# Substitutions in a nanobody against YgiN

The target was the quinol monooxygenase YgiN from *Motilibacter peucedani*.

Target sequence: MRFSLVSDAAAAEFDDLLSAALPGVEADEPGTLVYLVHRVADPLERVVTAVYADAAAHETHNARPGMAALLARLPELTSSVLVEEHSSVTGFAHLPAKELV

Starting nanobody, numbered sequentially along the chain: QVQLQESGGGLEQAGDSLRLSCAASGLTSSNYDGGWFRQAPGKEREFVAYIVSYIDVPYYTNSVKGRFTISRDNAKNTVYLQMNSLKPEDTAVYYCARPLYPGNLRLPESYDYWGQGTQVTVSS

A model of the two together, with the target as the first chain:
Amino acid sequence: MRFSLVSDAAAAEFDDLLSAALPGVEADEPGTLVYLVHRVADPLERVVTAVYADAAAHETHNARPGMAALLARLPELTSSVLVEEHSSVTGFAHLPAKELV
Amino acid sequence: QVQLQESGGGLEQAGDSLRLSCAASGLTSSNYDGGWFRQAPGKEREFVAYIVSYIDVPYYTNSVKGRFTISRDNAKNTVYLQMNSLKPEDTAVYYCARPLYPGNLRLPESYDYWGQGTQVTVSS
Repeated sequence: MRFSLVSDAAAAEFDDLLSAALPGVEADEPGTLVYLVHRVADPLERVVTAVYADAAAHETHNARPGMAALLARLPELTSSVLVEEHSSVTGFAHLPAKELV
Repeated sequence: QVQLQESGGGLEQAGDSLRLSCAASGLTSSNYDGGWFRQAPGKEREFVAYIVSYIDVPYYTNSVKGRFTISRDNAKNTVYLQMNSLKPEDTAVYYCARPLYPGNLRLPESYDYWGQGTQVTVSS
């Protein structure tokens, strides 16, 4: 997903809402396999790369209170949201070493 | 063949409510995004509302915020526009539209399929 934020203040609120929600996503959503937030060259743009195990995992993610709070703010924070859905993944990831949790 | 069928247009008085429906048939895309545009006589087609279905997030033109609500029913492949507190300035032909591709859904050129339009007339 690509988010076009309307102002620096909107971008700051967007980042704050995500930072508040993501620890719960990581801890409690094993079906959210990847969730990466990117800064791009435009300071009013954000790109999110997400991978869900299935449609139910995606619905669970969107219904999480912190995520639902962000989604409710998006009409005021953003001028547009672009979504590209992909039905196939080919490739690999080299992940850094991570503590056992 | 994809067809969009609008319904629910009519003649209303100022302050009344009206609900437009847009049912899609033959659409094979999993993209359930939808938009509403309107065109008054002698004017260009104007953005009214769209919904990003993947996250269930609506967007509105400023003149309809708080009065109009866009929603969808994926099981029926239908997009709705609930129009409350109608004003004479809302008088137009209302068009529903569906995109095939990602784009700026405020722009009519981002939409691939269009309904034939439904007349909404609001008298003072």

All structures and effects on binding described here came from computation, not experiment.

## CDR2 and the target's helices

The first variant combined Y50F and Y59R in the nanobody's CDR2. Tyr50 had grazed target residues Ser79 to Val81, while Tyr59 lay against the target's Pro75 and Val81 and hydrogen-bonded to Thr78. The pair was predicted to be severely damaging. No reliable pose emerged, perhaps because flexible, charged arginine could not replace a flat ring and its hydroxyl.

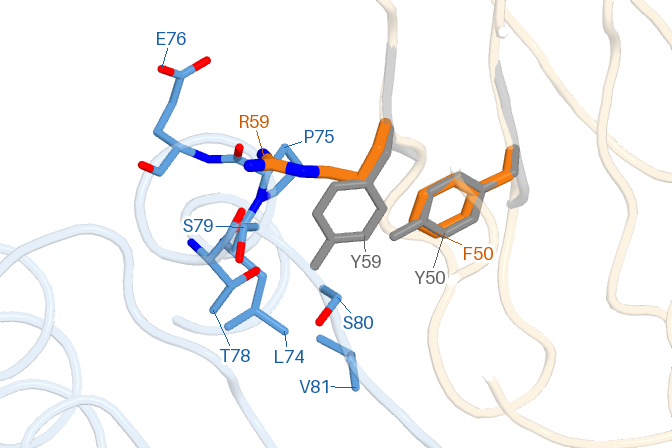
Y59R and Y50F laid onto the parent's pose near target Pro75, Thr78 and Val81, with old side chains gray, new ones orange and target residues blue. Throughout, dashed lines are the polar contacts of just the one model drawn; the description keeps to bonds found in a majority of the models.

Next came Y54A with P58K. Tyr54 had rested on the target's His58, Val83 and Glu85, with a backbone hydrogen bond to His58; Pro58 only brushed its Pro75. This was a better predicted binder and became the parent sequence. Ala54 kept the Val83 and Glu85 contacts, and Lys58 stayed peripheral. The pose shifted, giving up several contacts while the binder's Leu105 settled against target Ser80 and bonded backbone to backbone with Ser79. Removing the bulky ring may have allowed this reseating, though neither substitution was tested alone.

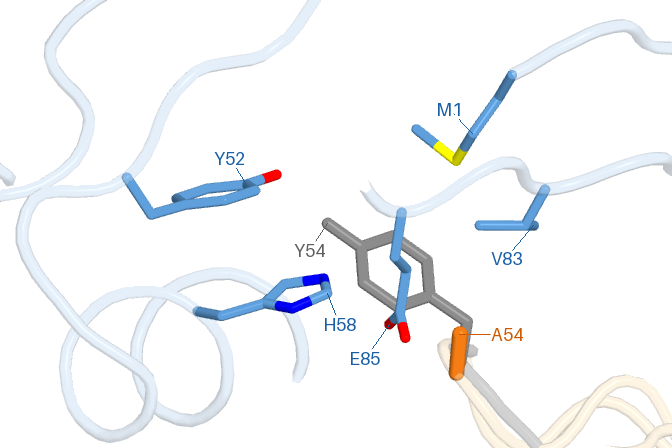
Y54A beside target His58, Val83 and Glu85.

## The strand from Ser79 to Leu82

G103I and N104K changed CDR3, where Gly103 had made a backbone hydrogen bond to target Ser80 and Asn104 had skimmed Ser79. The result was a predicted gain, and both were carried forward. Ile103 kept the bond and Lys104 made only glancing contacts, so the interface offered no clear explanation.

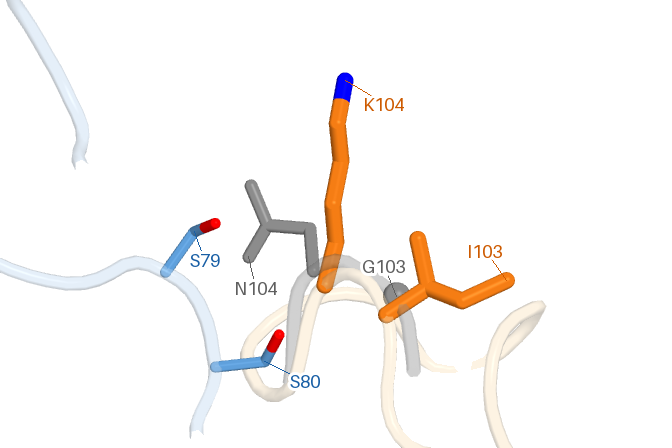
G103I and N104K beside target Ser79 and Ser80.

Another variant brought together V52W, A54L and L105M. Val52 had lightly touched the target's Val81 and Val83, Ala54 lay on Val83 and Glu85, and Leu105 held Ser79 and Ser80. By the model, it was far less likely to bind. It could not be placed with confidence, possibly because the larger CDR2 side chains crowded the strand.

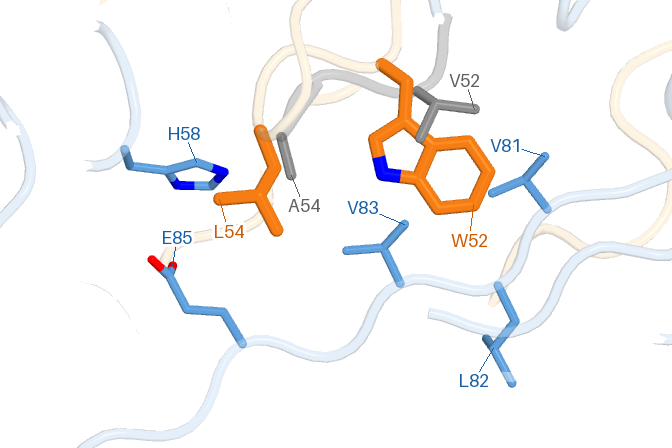
A54L and V52W near target Val81, Val83 and Glu85.

N31Y, I103T and L105T altered a CDR1 residue on the fringe of target Val83 to Glu85, along with the residues bonded to Ser80 and Ser79. A large predicted loss followed. Tyr31 reached target Glu85 and Lys104 paired with Glu45, but both backbone bonds vanished and Thr105 had no lasting contact. The new contacts apparently could not make up for a loosened strand.

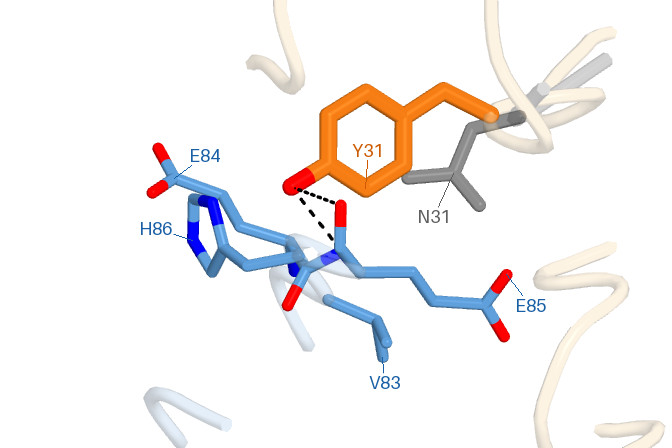
N31Y beside target Val83, Glu84 and Glu85.

P102L, I103L and L105F were all hydrophobic replacements. Pro102 had lain against target Leu82 and, like Ile103, bonded through its backbone to Ser80, while Leu105 gripped Ser79 and Ser80. The combination was expected to reduce affinity sharply. No dependable pose was found, suggesting that the loop's shape mattered more than hydrophobicity alone.

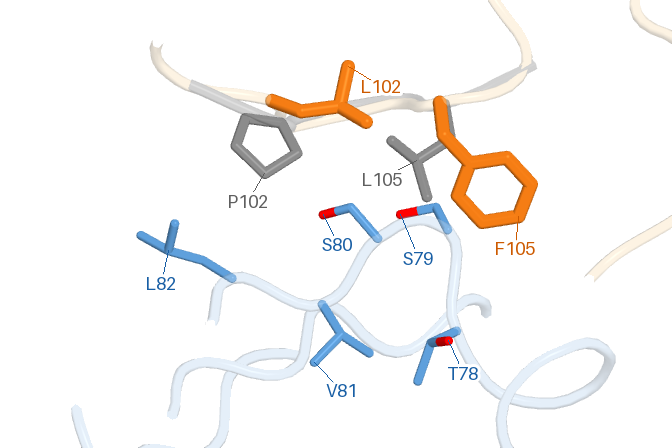
L105F and P102L laid onto the parent's pose along target Thr78 to Leu82.

I103V alone shortened a residue whose contact was a backbone bond to target Ser80. It was predicted to be tolerated, with no real change, and was not kept. Valine retained the bond, so isoleucine's extra carbon seemed dispensable.

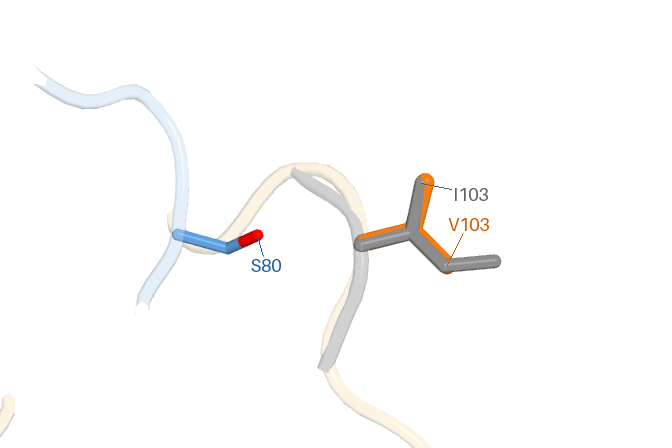
I103V beside target Ser80.

## The margins of CDR2 and CDR3

V52N and K58D replaced residues that had only grazed the target, Val52 at Val81 and Val83, and Lys58 at Pro75. This was a much poorer predicted binder. Its placement was uncertain; polar asparagine may have suited the two valines badly, and aspartate added negative charge toward an already acidic target.

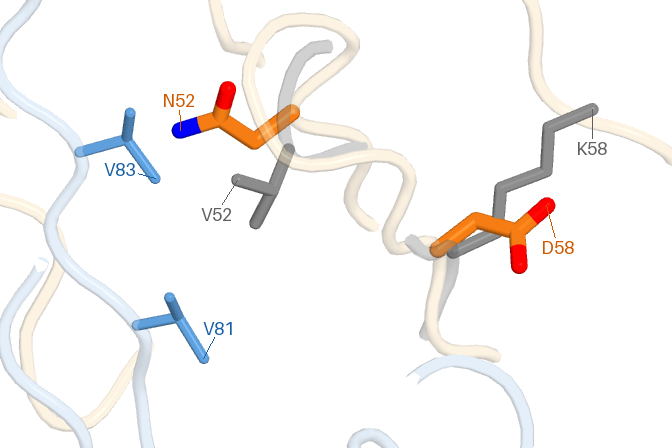
V52N and K58D laid onto the parent's pose near target Val81 and Val83.

K104N restored the original asparagine where lysine had skimmed target Ser79 and Ser80. The reversal was predicted to be advantageous and entered the parent sequence. Asn104 nestled against Ser79, although Pro102 left Leu82 and Ile103's backbone bond moved from Ser80 to Ser79. A neutral amide may have fitted better here, and the earlier gain now appeared to belong to G103I.

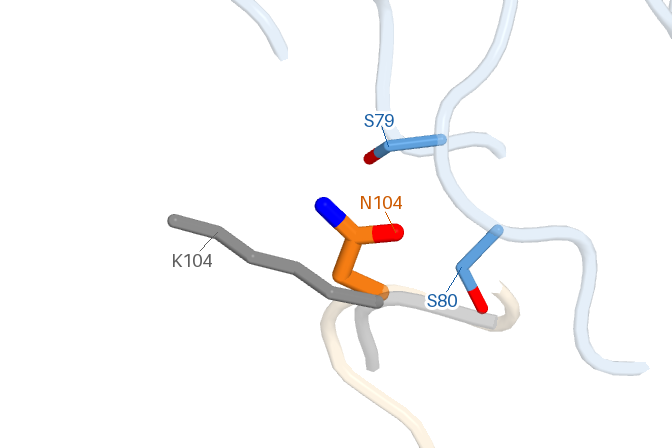
K104N beside target Ser79 and Ser80.

K58F, Y59Q and L105Q came next. Lys58 had been marginal, but Tyr59 engaged target Pro75 and Thr78, and Leu105 engaged Ser79 and Ser80. The model made binding far less likely. It gave no trustworthy pose, plausibly because two packing side chains had become flexible and polar at once.

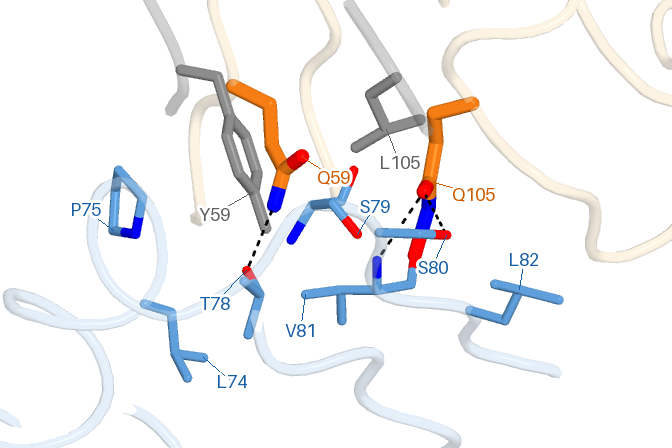
Y59Q and L105Q near target Pro75, Thr78, Ser79 and Ser80.

I55F, Y101K and I103S changed the binder's contacts with target Leu71, Leu82 and Ser79, respectively. Together they were predicted to be highly damaging. Phe55 spread across Met1, Leu71, Val81 and Val83, yet Lys101 disengaged and the backbone bonds from positions 102 and 103 disappeared. Extra packing in CDR2 seemingly could not offset a weaker hold by CDR3.

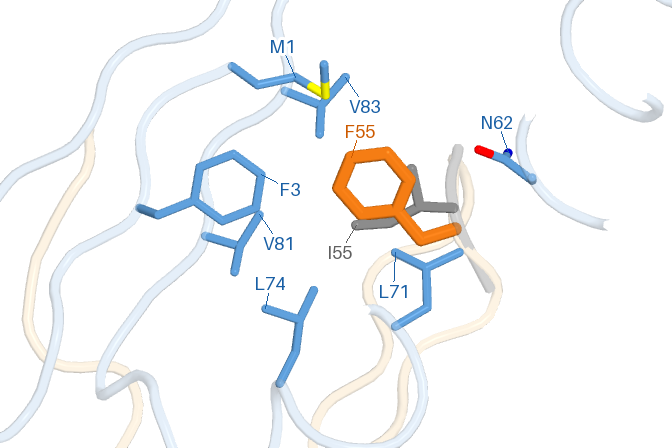
I55F among target Met1, Leu71, Val81 and Val83.

V52F and K58I were tried with Val52 now resting on target Val81 and Lys58 still brushing Pro75. The predicted loss was large. No convincing pose formed, and as with tryptophan, an aromatic ring at 52 may simply have been too big.

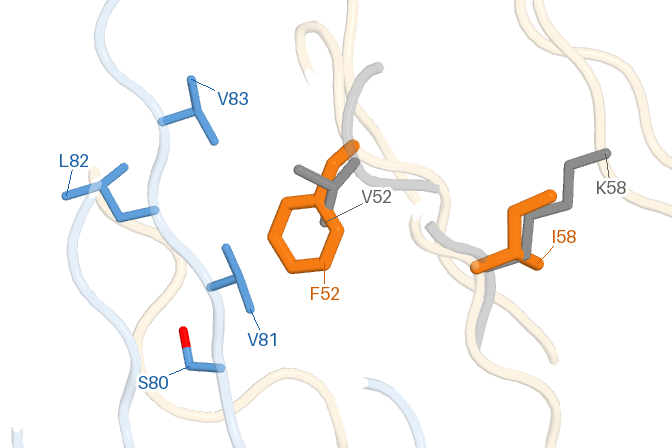
V52F and K58I laid onto the parent's pose near target Val81 and Val83.

K58M alone removed the charge from that faint contact with target Pro75. Predicted binding was essentially unchanged, so lysine stayed. Met58 was equally peripheral, and a new backbone bond from the binder's Ala54 to target Asn62 brought no evident benefit. The charge at 58 therefore seemed unnecessary.

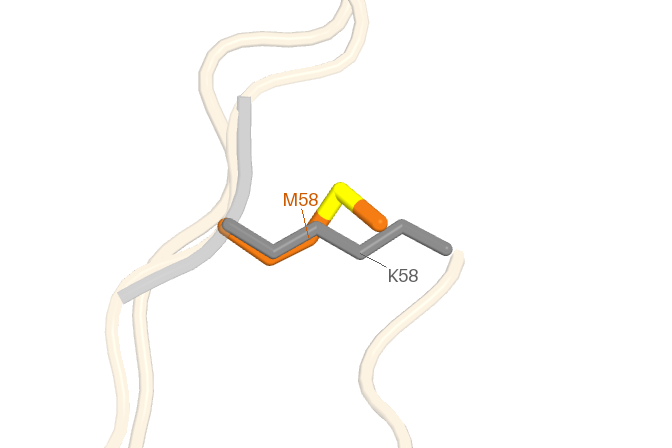
K58M, with no target residue near enough to be drawn.

## Around Glu45, Pro75 and Ser80

S30H, I103K and N104Q arrived together. Ser30 had grazed target Glu85, Ile103 bonded through its backbone to Ser79, and Asn104 leaned on Ser79. The trio was expected to enhance affinity and became the parent sequence. Lys103 kept the backbone bond and added a salt bridge to target Glu45, despite the like charge of Arg2 nearby. His30 and Gln104 touched only lightly, making the salt bridge a plausible but unisolated cause.

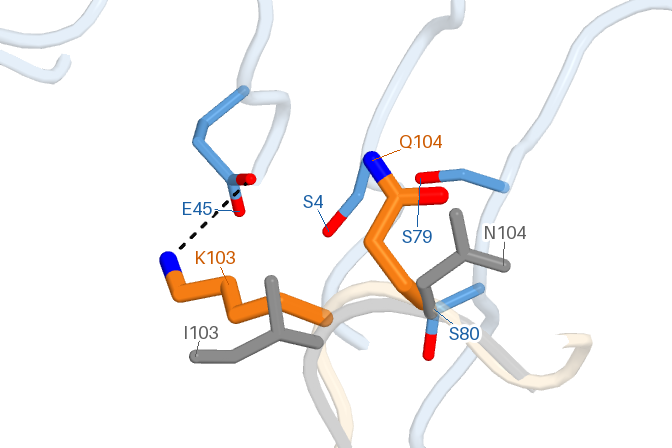
I103K and N104Q near target Glu45, Ser79 and Ser80.

V57I, Y59L and P102S followed. Val57 had sat among the target's Leu71, Leu74 and Pro75, Tyr59 spanned Pro75 and Thr78, and Pro102's backbone bonded to Ser80. This variant was a far poorer predicted binder. No pose was reliable; losing both the tyrosine hydroxyl and proline's rigidity may have unsettled the two loops.

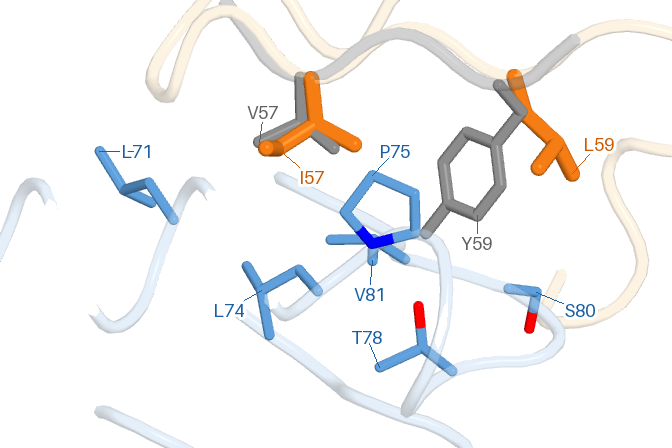
V57I and Y59L near target Leu71, Leu74, Pro75 and Thr78.

L105S changed only the leucine that lay on target Ser80 and paired with Ser79's backbone. It was expected to reduce affinity greatly. Ser105 lost steady contact, and although Lys103 and Gln104 found new partners, Val52, Tyr101 and Pro102 lost theirs. Serine has the same backbone groups as leucine, so leucine's side chain probably held them in position.

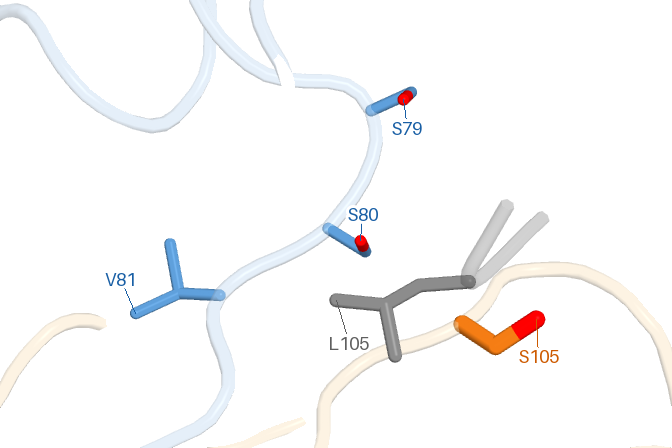
L105S beside target Ser79, Ser80 and Val81.

K58Y and L105P revisited the light touch on target Pro75 and the hold on Ser79 and Ser80. The model predicted a heavy loss. Tyr58 remained marginal, while Pro105 still met Ser80 but lost the Ser79 bond, and contacts rearranged elsewhere. Proline lacks a backbone NH and restricts the loop's shape, either of which could have broken the pairing.

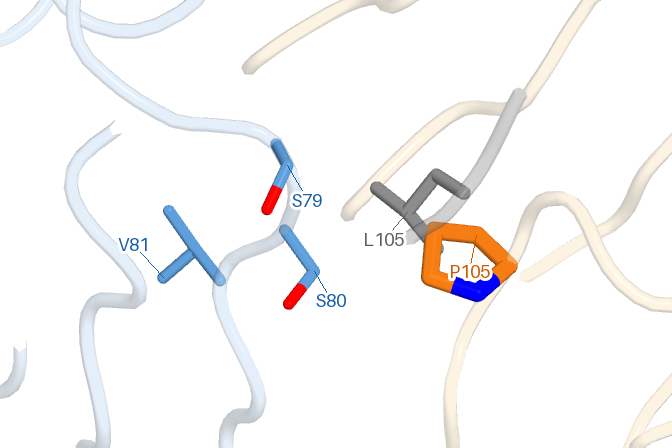
L105P beside target Ser79, Ser80 and Val81.

N31K and Y59L replaced an asparagine grazing target Val83 and the tyrosine on Pro75 and Thr78. They were predicted to be strongly damaging. Lys31 reached target Glu85 and Arg106 bonded to Pro75's backbone. Leu59 still covered Pro75 but could not hydrogen-bond to Thr78, a likely contributor, although position 59 was never changed alone.

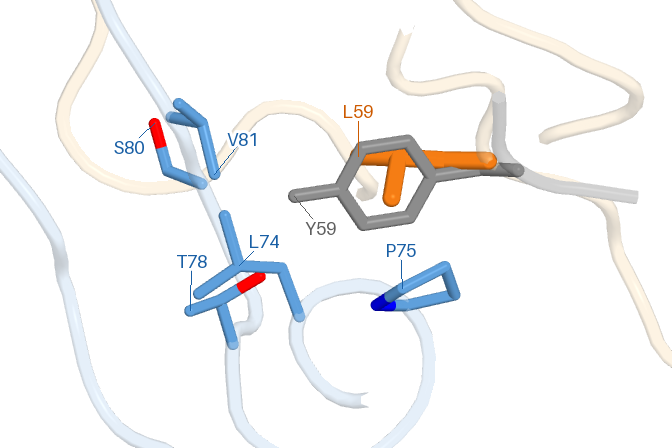
Y59L near target Pro75 and Thr78.

## What the target favors

The best design carried S30H, Y54A, P58K, G103K and N104Q relative to the start. It was a far better predicted binder, with a confidently modelled interface.

Final sequence: QVQLQESGGGLEQAGDSLRLSCAASGLTSHNYDGGWFRQAPGKEREFVAYIVSAIDVKYYTNSVKGRFTISRDNAKNTVYLQMNSLKPEDTAVYYCARPLYPKQLRLPESYDYWGQGTQVTVSS

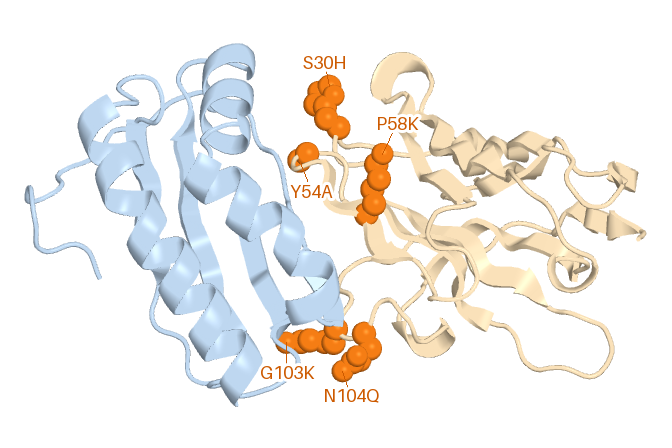
The final complex, with the target pale blue, the binder pale orange and side chains that differ from the start as orange spheres.

The predictions favored a CDR3 that hydrogen-bonded to the target's Ser79 and Ser80 through the backbones of binder residues 102, 103 and 105. Leu105 had the clearest support, since every variant replacing it fared far worse in the model, including a single substitution. Pro102 and Tyr101, the latter against target Leu82, also looked worth keeping. Position 103 accepted isoleucine, valine or a lysine reaching target Glu45, while the better designs had a neutral amide at 104.

In CDR2, the predictions favored compact nonpolar residues: Val52 on target Val81, Ala54 on Val83 and Glu85, and Ile55 and Val57 on the helix around Leu71. Tyr59 supplied a ring for target Pro75 and a hydrogen bond to Thr78. Position 58 tolerated lysine or methionine, and the framework's Lys65 formed an untested salt bridge with target Glu76.

The changes to avoid were replacing Leu105 and, on evidence from combined substitutions, removing Tyr59 or making position 52 bulky or polar. New contacts elsewhere did not rescue predicted binding when those positions were disturbed.